# Side-chain swaps in a nanobody against a heavy metal-binding domain protein

The target is a heavy metal-binding domain-containing protein from Hyphomicrobiales.

Target sequence: MLVSSNHEIQGSRVVREIGRISAATGWGGVASASSEELRAQALRRLIAKAQDYEADAIVDVDYSVDGIKSCDLSACDLKRVIVSGVAVRLARG

Starting nanobody: EVQLVESGGGLVQAGESLRLSCAASGSTDGINSMGWYRQPPGKQREGVAAIDSEGTTAYAESVKGRFAISKANAKNTVYLQMNSLRPEDTAVYYCKVIRFTREYWGQGTQVTVSS

This is the structural model for those sequences.
């Protein structure tokens, strides 16, 4: 599965847009995972969805963070990472 | 494009309850989170409660046990039940929706709690 934050994949041509999809992590405390780990988790879930749609690639990948302070301790913030992108089919040539 | 309409604010006495509502309309596919933020007088906006597409909730510590967030999926509407209100809960309350990765905000509704 090819993944890009850009609208296109270098060396490939998009022949069909399947549609915009999204995925997210669950709510977790800051101490349970780093921001990079949460992004990776969210991306794996997005890729799984794209595979279910038989996509070749995901373009226009973008992230956001949703967060709530859950207690007075600095490590108790709850957050989740949301990712979206456009699932596409690529030409085989 | 998501449009948000908030309602339910007002003036109440300490210890009373209010229920806020926020209805999302327009392009509502791909909503990942709905939630409530508040801006107390002279302070920065702070997160109050959120609910995800699976119904999992998160709350700020200052409101746990007093506030409850819920949603009506068929209506794309989120509610905030605010019980045991205190003067420090006085703020403009804003609805926030995240669709895909974009944030959308309501205009806000005033909640004033007098002692």
């Amino acid at each position: 599965m090819l993944v890009s934050s850009n609208h296109e994949i270098q060396g490939s041509r998009v022949v069909r847009e399947i549609g915009r999809i999204s995925a997210a992590t669950g709510w977790g405390g800051v101490a349970s995972a780093s921001s990079e780990e949460l992004r990776a988790q969210a991306l794996r879930r997005l890729i799984a969805k794209a595979q279910d749609y038989e996509a070749d690639a995901i373009v226009d990948v973008d992230y956001s963070v949703d967060g709530i302070k859950s207690c007075d301790l600095s490590a108790c913030d709850l957050k989740r990472v949301i990712v979206s992108g456009v699932a596409v089919r690529l030409a085989r040539g | 494009e998501v449009q948000l309409v908030e309602s339910g604010g007002g003036l109440v006495q300490a210890g009373e309850s209010l229920r806020l509502s926020c209805a999302a309309s327009g392009s509502t596919d791909g909503i990942n989170s709905m939630g409530w933020y508040r801006q107390p007088p002279g302070k920065q906006r702070e997160g109050v409660a959120a609910i995800d597409s699976e119904g999992t909730t998160a709350y700020a510590e200052s409101v746990k046990g007093r506030f409850a967030i819920s949603k009506a999926n068929a209506k794309n509407t989120v509610y905030l039940q605010m019980n045991s209100l205190r003067p420090e809960d006085t703020a403009v309350y804003y609805c926030k929706v995240i669709r895909f990765t974009r944030e959308y905000w309501g205009q806000g509704t005033q909640v004033t709690v007098s002692s």

Numbering runs sequentially along each chain, not by an antibody scheme. All structures and binding outcomes here are computed, not measured.

The nanobody sits mainly against the target's strands. In its CDR1, Asn32 hydrogen-bonds to target Ser22 and Arg80, and Ser33 to target Asp66. Its CDR2 residues Ala50, Thr56 and Ala58 meet Trp27 on a target loop. In CDR3, Lys96 forms a salt bridge with target Asp66, while Ile98, Phe100 and Thr101 lie across the strands.

Each step makes one swap in the parent, the best design so far.

## 1. Does Ser33Ile raise predicted binding?

It doesn't; it lowers it sharply. The binder's Ser33 hydrogen-bonds to target Asp66, which isoleucine's side chain cannot do. The variant has no reliable modelled placement, so the cause is uncertain: it could be the lost hydroxyl, the added bulk or both.

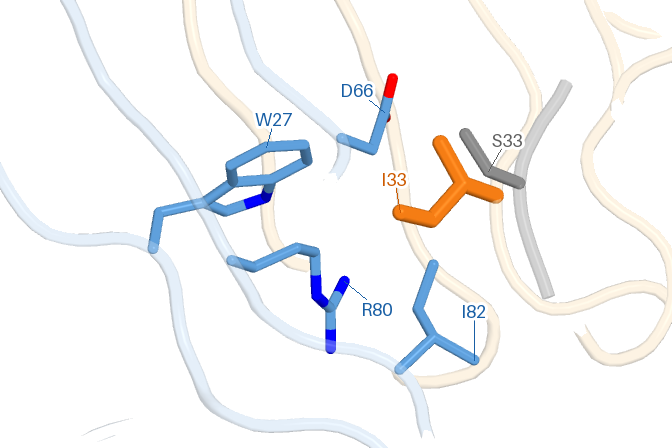
Ser33Ile near target Trp27, Asp66, Arg80 and Ile82, with the old side chain gray, the new one orange and target residues blue. Only one of the repeated predictions is pictured each time, with dashes for its possible hydrogen bonds; the text follows the consensus of the predictions, so the two can differ.

## 2. Is Thr56Glu predicted to help, hurt or be neutral?

It is neutral. In CDR2, Thr56 rests against target Trp27, whereas glutamate only grazes the ring. Giving up that contact at no clear cost suggests that threonine contributes little. The parent stays.

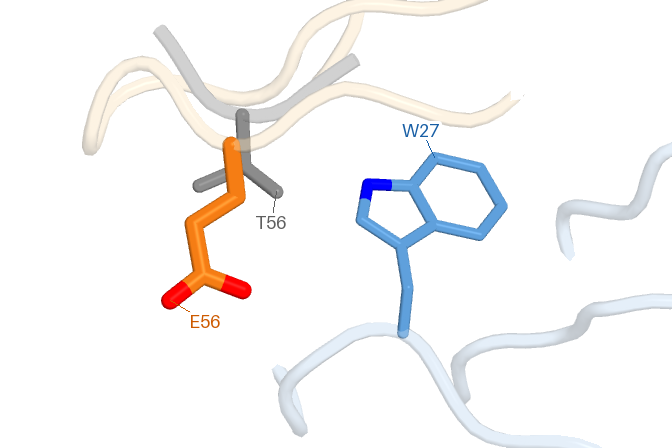
Thr56Glu beside target Trp27.

## 3. Where does Phe100Gln land relative to the parent?

Below it in predicted binding. The binder's Phe100 covers target Arg20, Ile21, Ser22 and Ser84. Glutamine replaces that flat ring with a flexible, polar chain, probably a poorer cover for the strands, though the variant's position is too uncertain to confirm this.

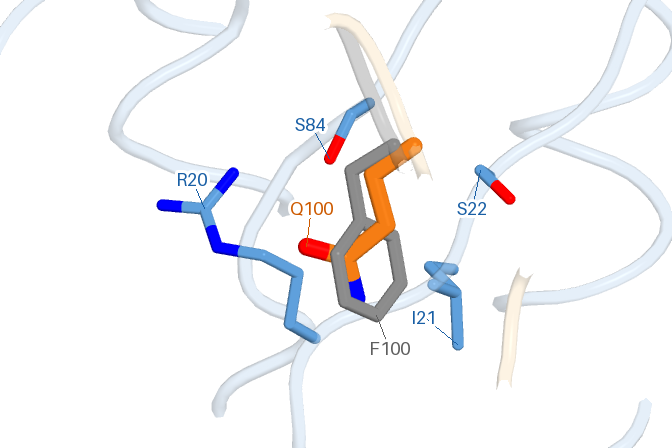
Phe100Gln with target Arg20, Ile21, Ser22 and Ser84.

## 4. Does Phe100Leu strengthen predicted binding?

No, it weakens it. Leucine keeps the binder's contacts with target Arg20 and Ser84 but loses Ile21 and Ser22. Hydrophobicity alone seems insufficient here, and the breadth of the ring probably matters. Phe100 remains in the parent.

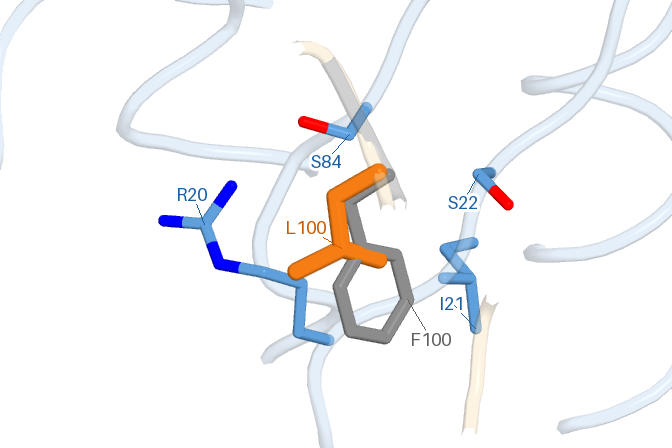
Phe100Leu with target Arg20, Ile21, Ser22 and Ser84.

## 5. Does Ala58Ile help, hurt or leave predicted binding unchanged?

It helps greatly. The binder's Ala58 reaches only target Trp27, while isoleucine also meets Ile68 and Leu78, plausibly filling a hydrophobic space that a methyl group leaves open.

Other contacts shift too. The binder's Asp52 gains a hydrogen bond to target Trp27, and its Thr101 gains a backbone hydrogen bond to target Ser64. Its Ala50 draws away from target Trp27 and Ile68, and its Phe100 from target Ser22. Ile58 is carried forward in the new parent.

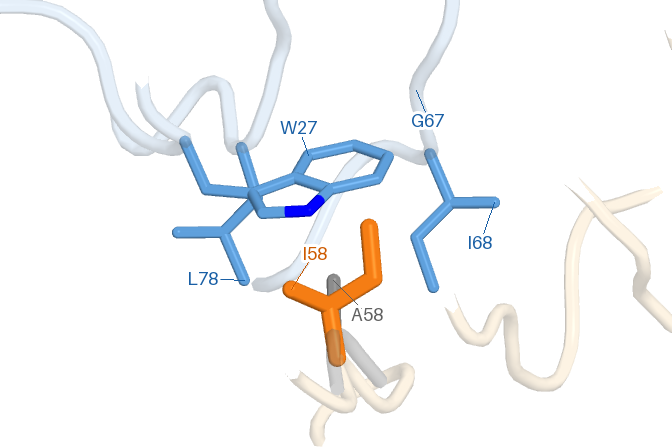
Ala58Ile among target Trp27, Gly67, Ile68 and Leu78.

## 6. Where does Asp52Val stand against the parent?

Far below it in predicted binding. Valine touches target Trp27 and Arg80 but cannot make the hydrogen bond that the binder's Asp52 forms with Trp27. Nearby, the binder's Thr56 loses contact with Trp27, and its Glu54 gains a salt bridge to Arg80. That gain does not compensate, which suggests that the aspartate's own polar contact matters.

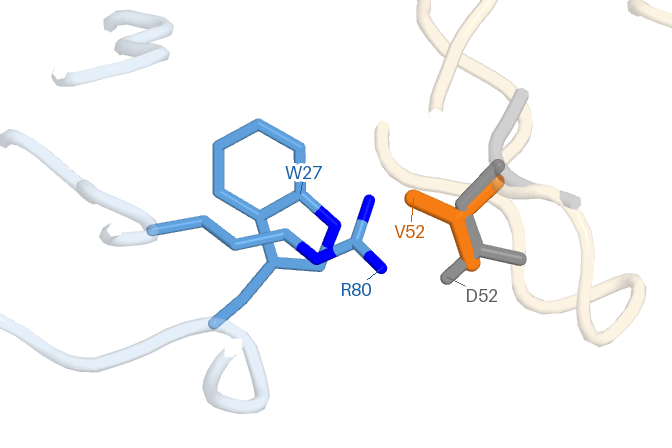
Asp52Val beside target Trp27 and Arg80.

## 7. Does Phe100Trp improve predicted binding?

It does. In the parent, the binder's Phe100 lies against target Arg20, Ile21 and Ser84. Tryptophan keeps Arg20 and Ile21 and reaches Ser22 in place of Ser84. That exchange alone does not explain the gain, but the results with glutamine and leucine also point to a preference for a broad aromatic face. Trp100 joins Ile58 in the parent.

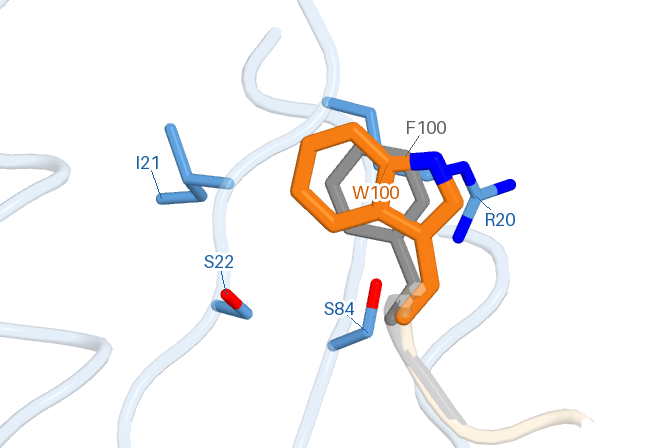
Phe100Trp with target Arg20, Ile21, Ser22 and Ser84.

## 8. Is Ser33His helpful, harmful or neutral in the prediction?

Very harmful. Histidine can form hydrogen bonds, but its ring is much larger than the binder's serine, which bonds to target Asp66. As with isoleucine, no dependable binding position emerges. Similar results from a polar and a nonpolar side chain suggest a shortage of room.

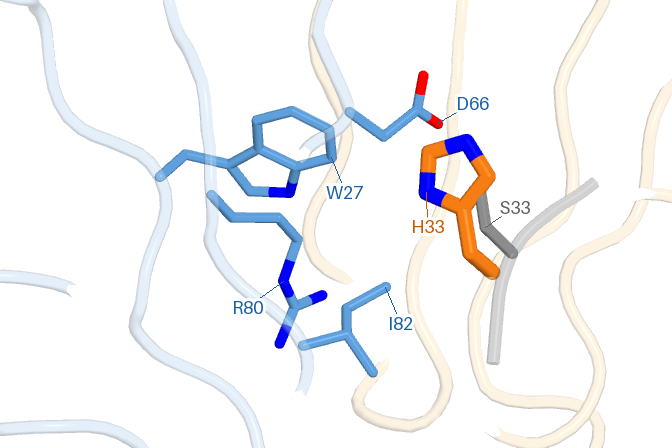
Ser33His near target Trp27, Asp66, Arg80 and Ile82.

## 9. Where does Thr56Asn fall relative to the parent?

On par in predicted binding. Asparagine only brushes target Trp27, loosening threonine's contact, while the binder's Ala50 comes back against that ring. Like glutamate, it suggests that this position tolerates different polar side chains. The parent keeps Thr56.

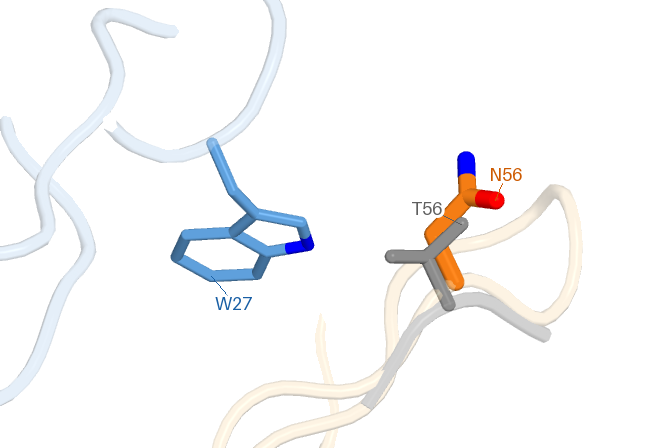
Thr56Asn beside target Trp27.

## 10. Does Thr101Asp raise predicted binding?

It doesn't; it lowers it greatly. The binder's Thr101 hydrogen-bonds to target Asp62 and nestles against Tyr63, Ser64, Ile82, Val83 and Ser84. Aspartate lacks both the hydroxyl and the methyl group, and would bring a negative charge close to Asp62. Repulsion is a plausible cause, but the variant cannot be placed with confidence.

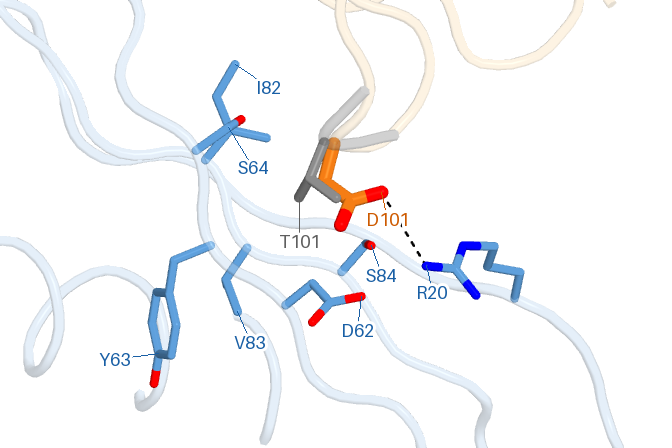
Thr101Asp among target Asp62, Tyr63, Ser64, Ile82, Val83 and Ser84.

## 11. Is Ile58Met expected to help, hurt or make no difference?

It hurts. Methionine meets the same target residues as the binder's isoleucine, namely Trp27, Ile68 and Leu78, so the contacts do not explain the drop. A compact, branched side chain may fit the space better than a long, flexible one. Ile58 stays.

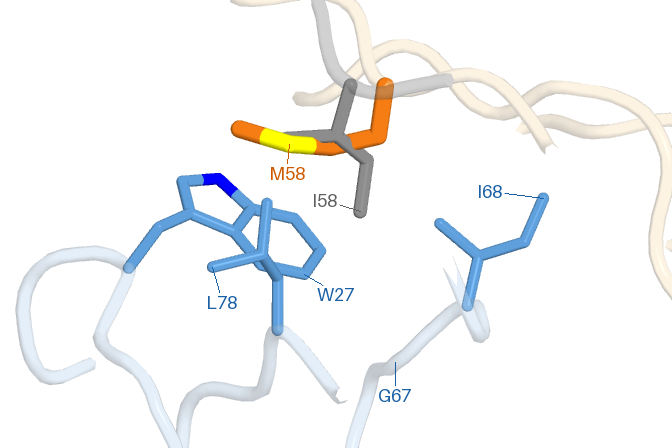
Ile58Met among target Trp27, Gly67, Ile68 and Leu78.

## 12. Where does Asn32His land against the parent?

Far below it in predicted binding. Like the binder's Asn32, histidine hydrogen-bonds to target Ser22, makes a backbone hydrogen bond with Arg80 and touches Ile82. It also leans against Ser22, and the binder's Ala50 regains target Trp27. Nothing in these contacts accounts for so large a loss, though the ring may fit less comfortably than the smaller amide.

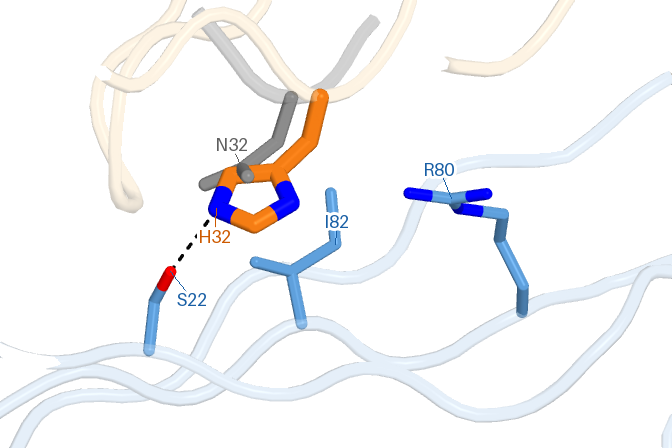
Asn32His with target Ser22, Arg80 and Ile82.

## 13. Does Ala50Met increase predicted binding?

It doesn't; the prediction is flat. In CDR2, Ala50 only skims target Ile68, whereas methionine extends to Trp27, Asp66 and Gly67. The added contact may be offset by the cost of confining a flexible chain beside a charged aspartate. The parent keeps alanine.

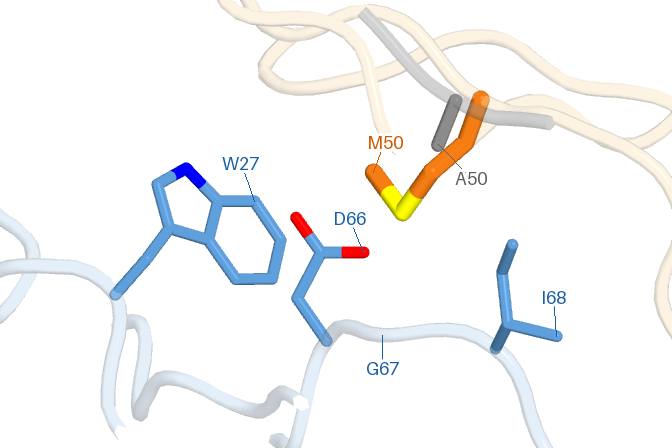
Ala50Met near target Trp27, Asp66, Gly67 and Ile68.

## 14. Does Ser33Gly help, hurt or leave the prediction unchanged?

It helps. Glycine gives up the binder's hydrogen bond to target Asp66 and makes only a glancing contact with Arg80. Meanwhile, the binder's Ala50 settles against target Trp27, and its Thr56 gains a backbone hydrogen bond to that residue.

Removing the side chain may give the binder room or flexibility to seat better. It also makes bulk, more than the lost hydroxyl, the likelier problem with isoleucine and histidine. Gly33 joins Ile58 and Trp100 in the parent.

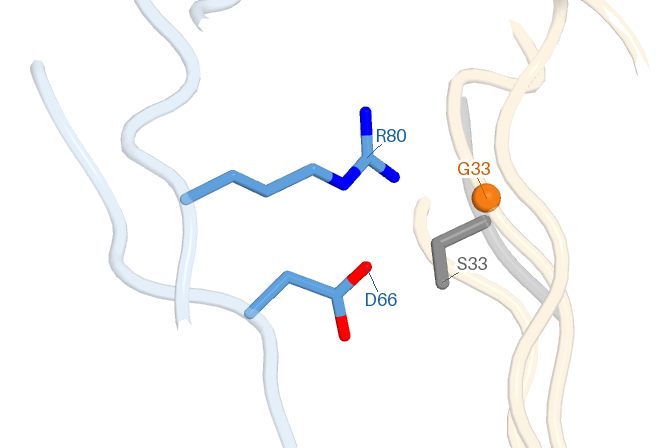
Ser33Gly near target Asp66 and Arg80.

## 15. Where does Asp52Lys sit relative to the parent?

Far below it in predicted binding. The binder's Asp52 hydrogen-bonds to target Trp27 and lies against both it and Arg80. Lysine would put a long, positive side chain near the positive arginine, although its actual placement is unresolved. Since neutral valine also fares badly, losing the carboxylate probably matters apart from any repulsion.

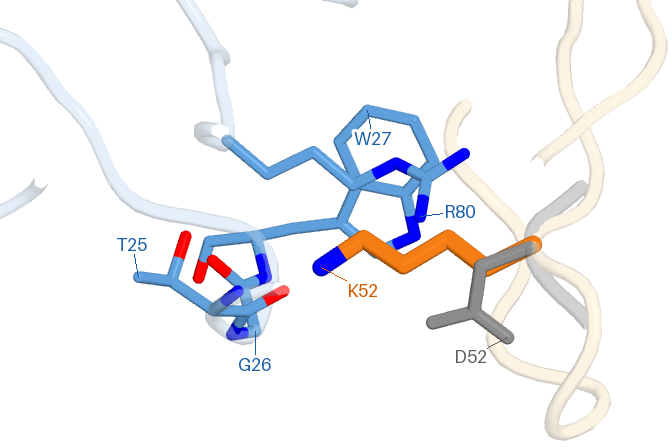
Asp52Lys, laid onto the parent's pose, near target Thr25, Gly26, Trp27 and Arg80.

## 16. Does Gly33Leu strengthen predicted binding?

No, it weakens it sharply. Leucine adds a bulky side chain where the binder's glycine just skims target Arg80, and the model finds no trustworthy arrangement for the complex. Crowding remains an inference, but it fits isoleucine and histidine as well. Gly33 stays.

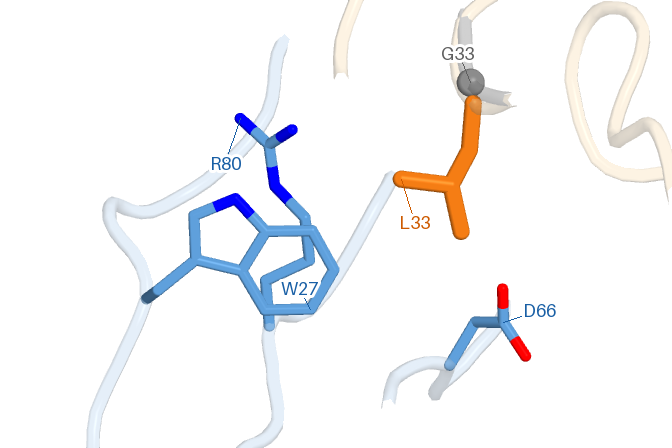
Gly33Leu near target Trp27, Asp66 and Arg80.

## The resulting design

The best design is Ser33Gly+Ala58Ile+Phe100Trp. It is predicted to bind far better than the starting nanobody, and its interface is modelled with confidence.

Final sequence: EVQLVESGGGLVQAGESLRLSCAASGSTDGINGMGWYRQPPGKQREGVAAIDSEGTTIYAESVKGRFAISKANAKNTVYLQMNSLRPEDTAVYYCKVIRWTREYWGQGTQVTVSS

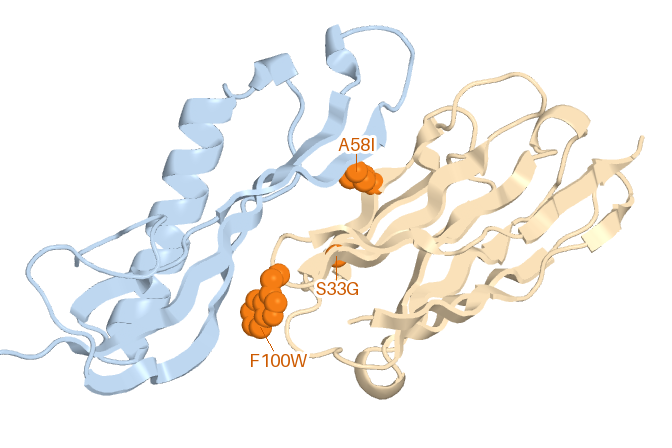
The final complex, with the target pale blue, the binder pale orange and the side chains that differ from the start as orange spheres.

## What does this target want from a binder?

The predictions favor a branched hydrophobic side chain, isoleucine, at binder position 58, against target Trp27, Ile68 and Leu78. At binder position 100 they favor a broad aromatic ring, tryptophan above phenylalanine, over target Arg20, Ile21, Ser22 and Ser84.

They also favor keeping the binder's compact polar residues: Asn32 at target Ser22, Asp52 at target Trp27 and Arg80, and Thr101 at target Asp62. Binder position 33 does best as glycine, while positions 50 and 56 tolerate the swaps tried without gain. The binder's Tyr37, Glu61, Lys96 and Ile98 also contact the target but are untested.

On the binder, the predictions argue against bulk at 33, histidine at 32, losing the carboxylate at 52, alanine or methionine at 58, losing the ring at 100 and a negative charge at 101.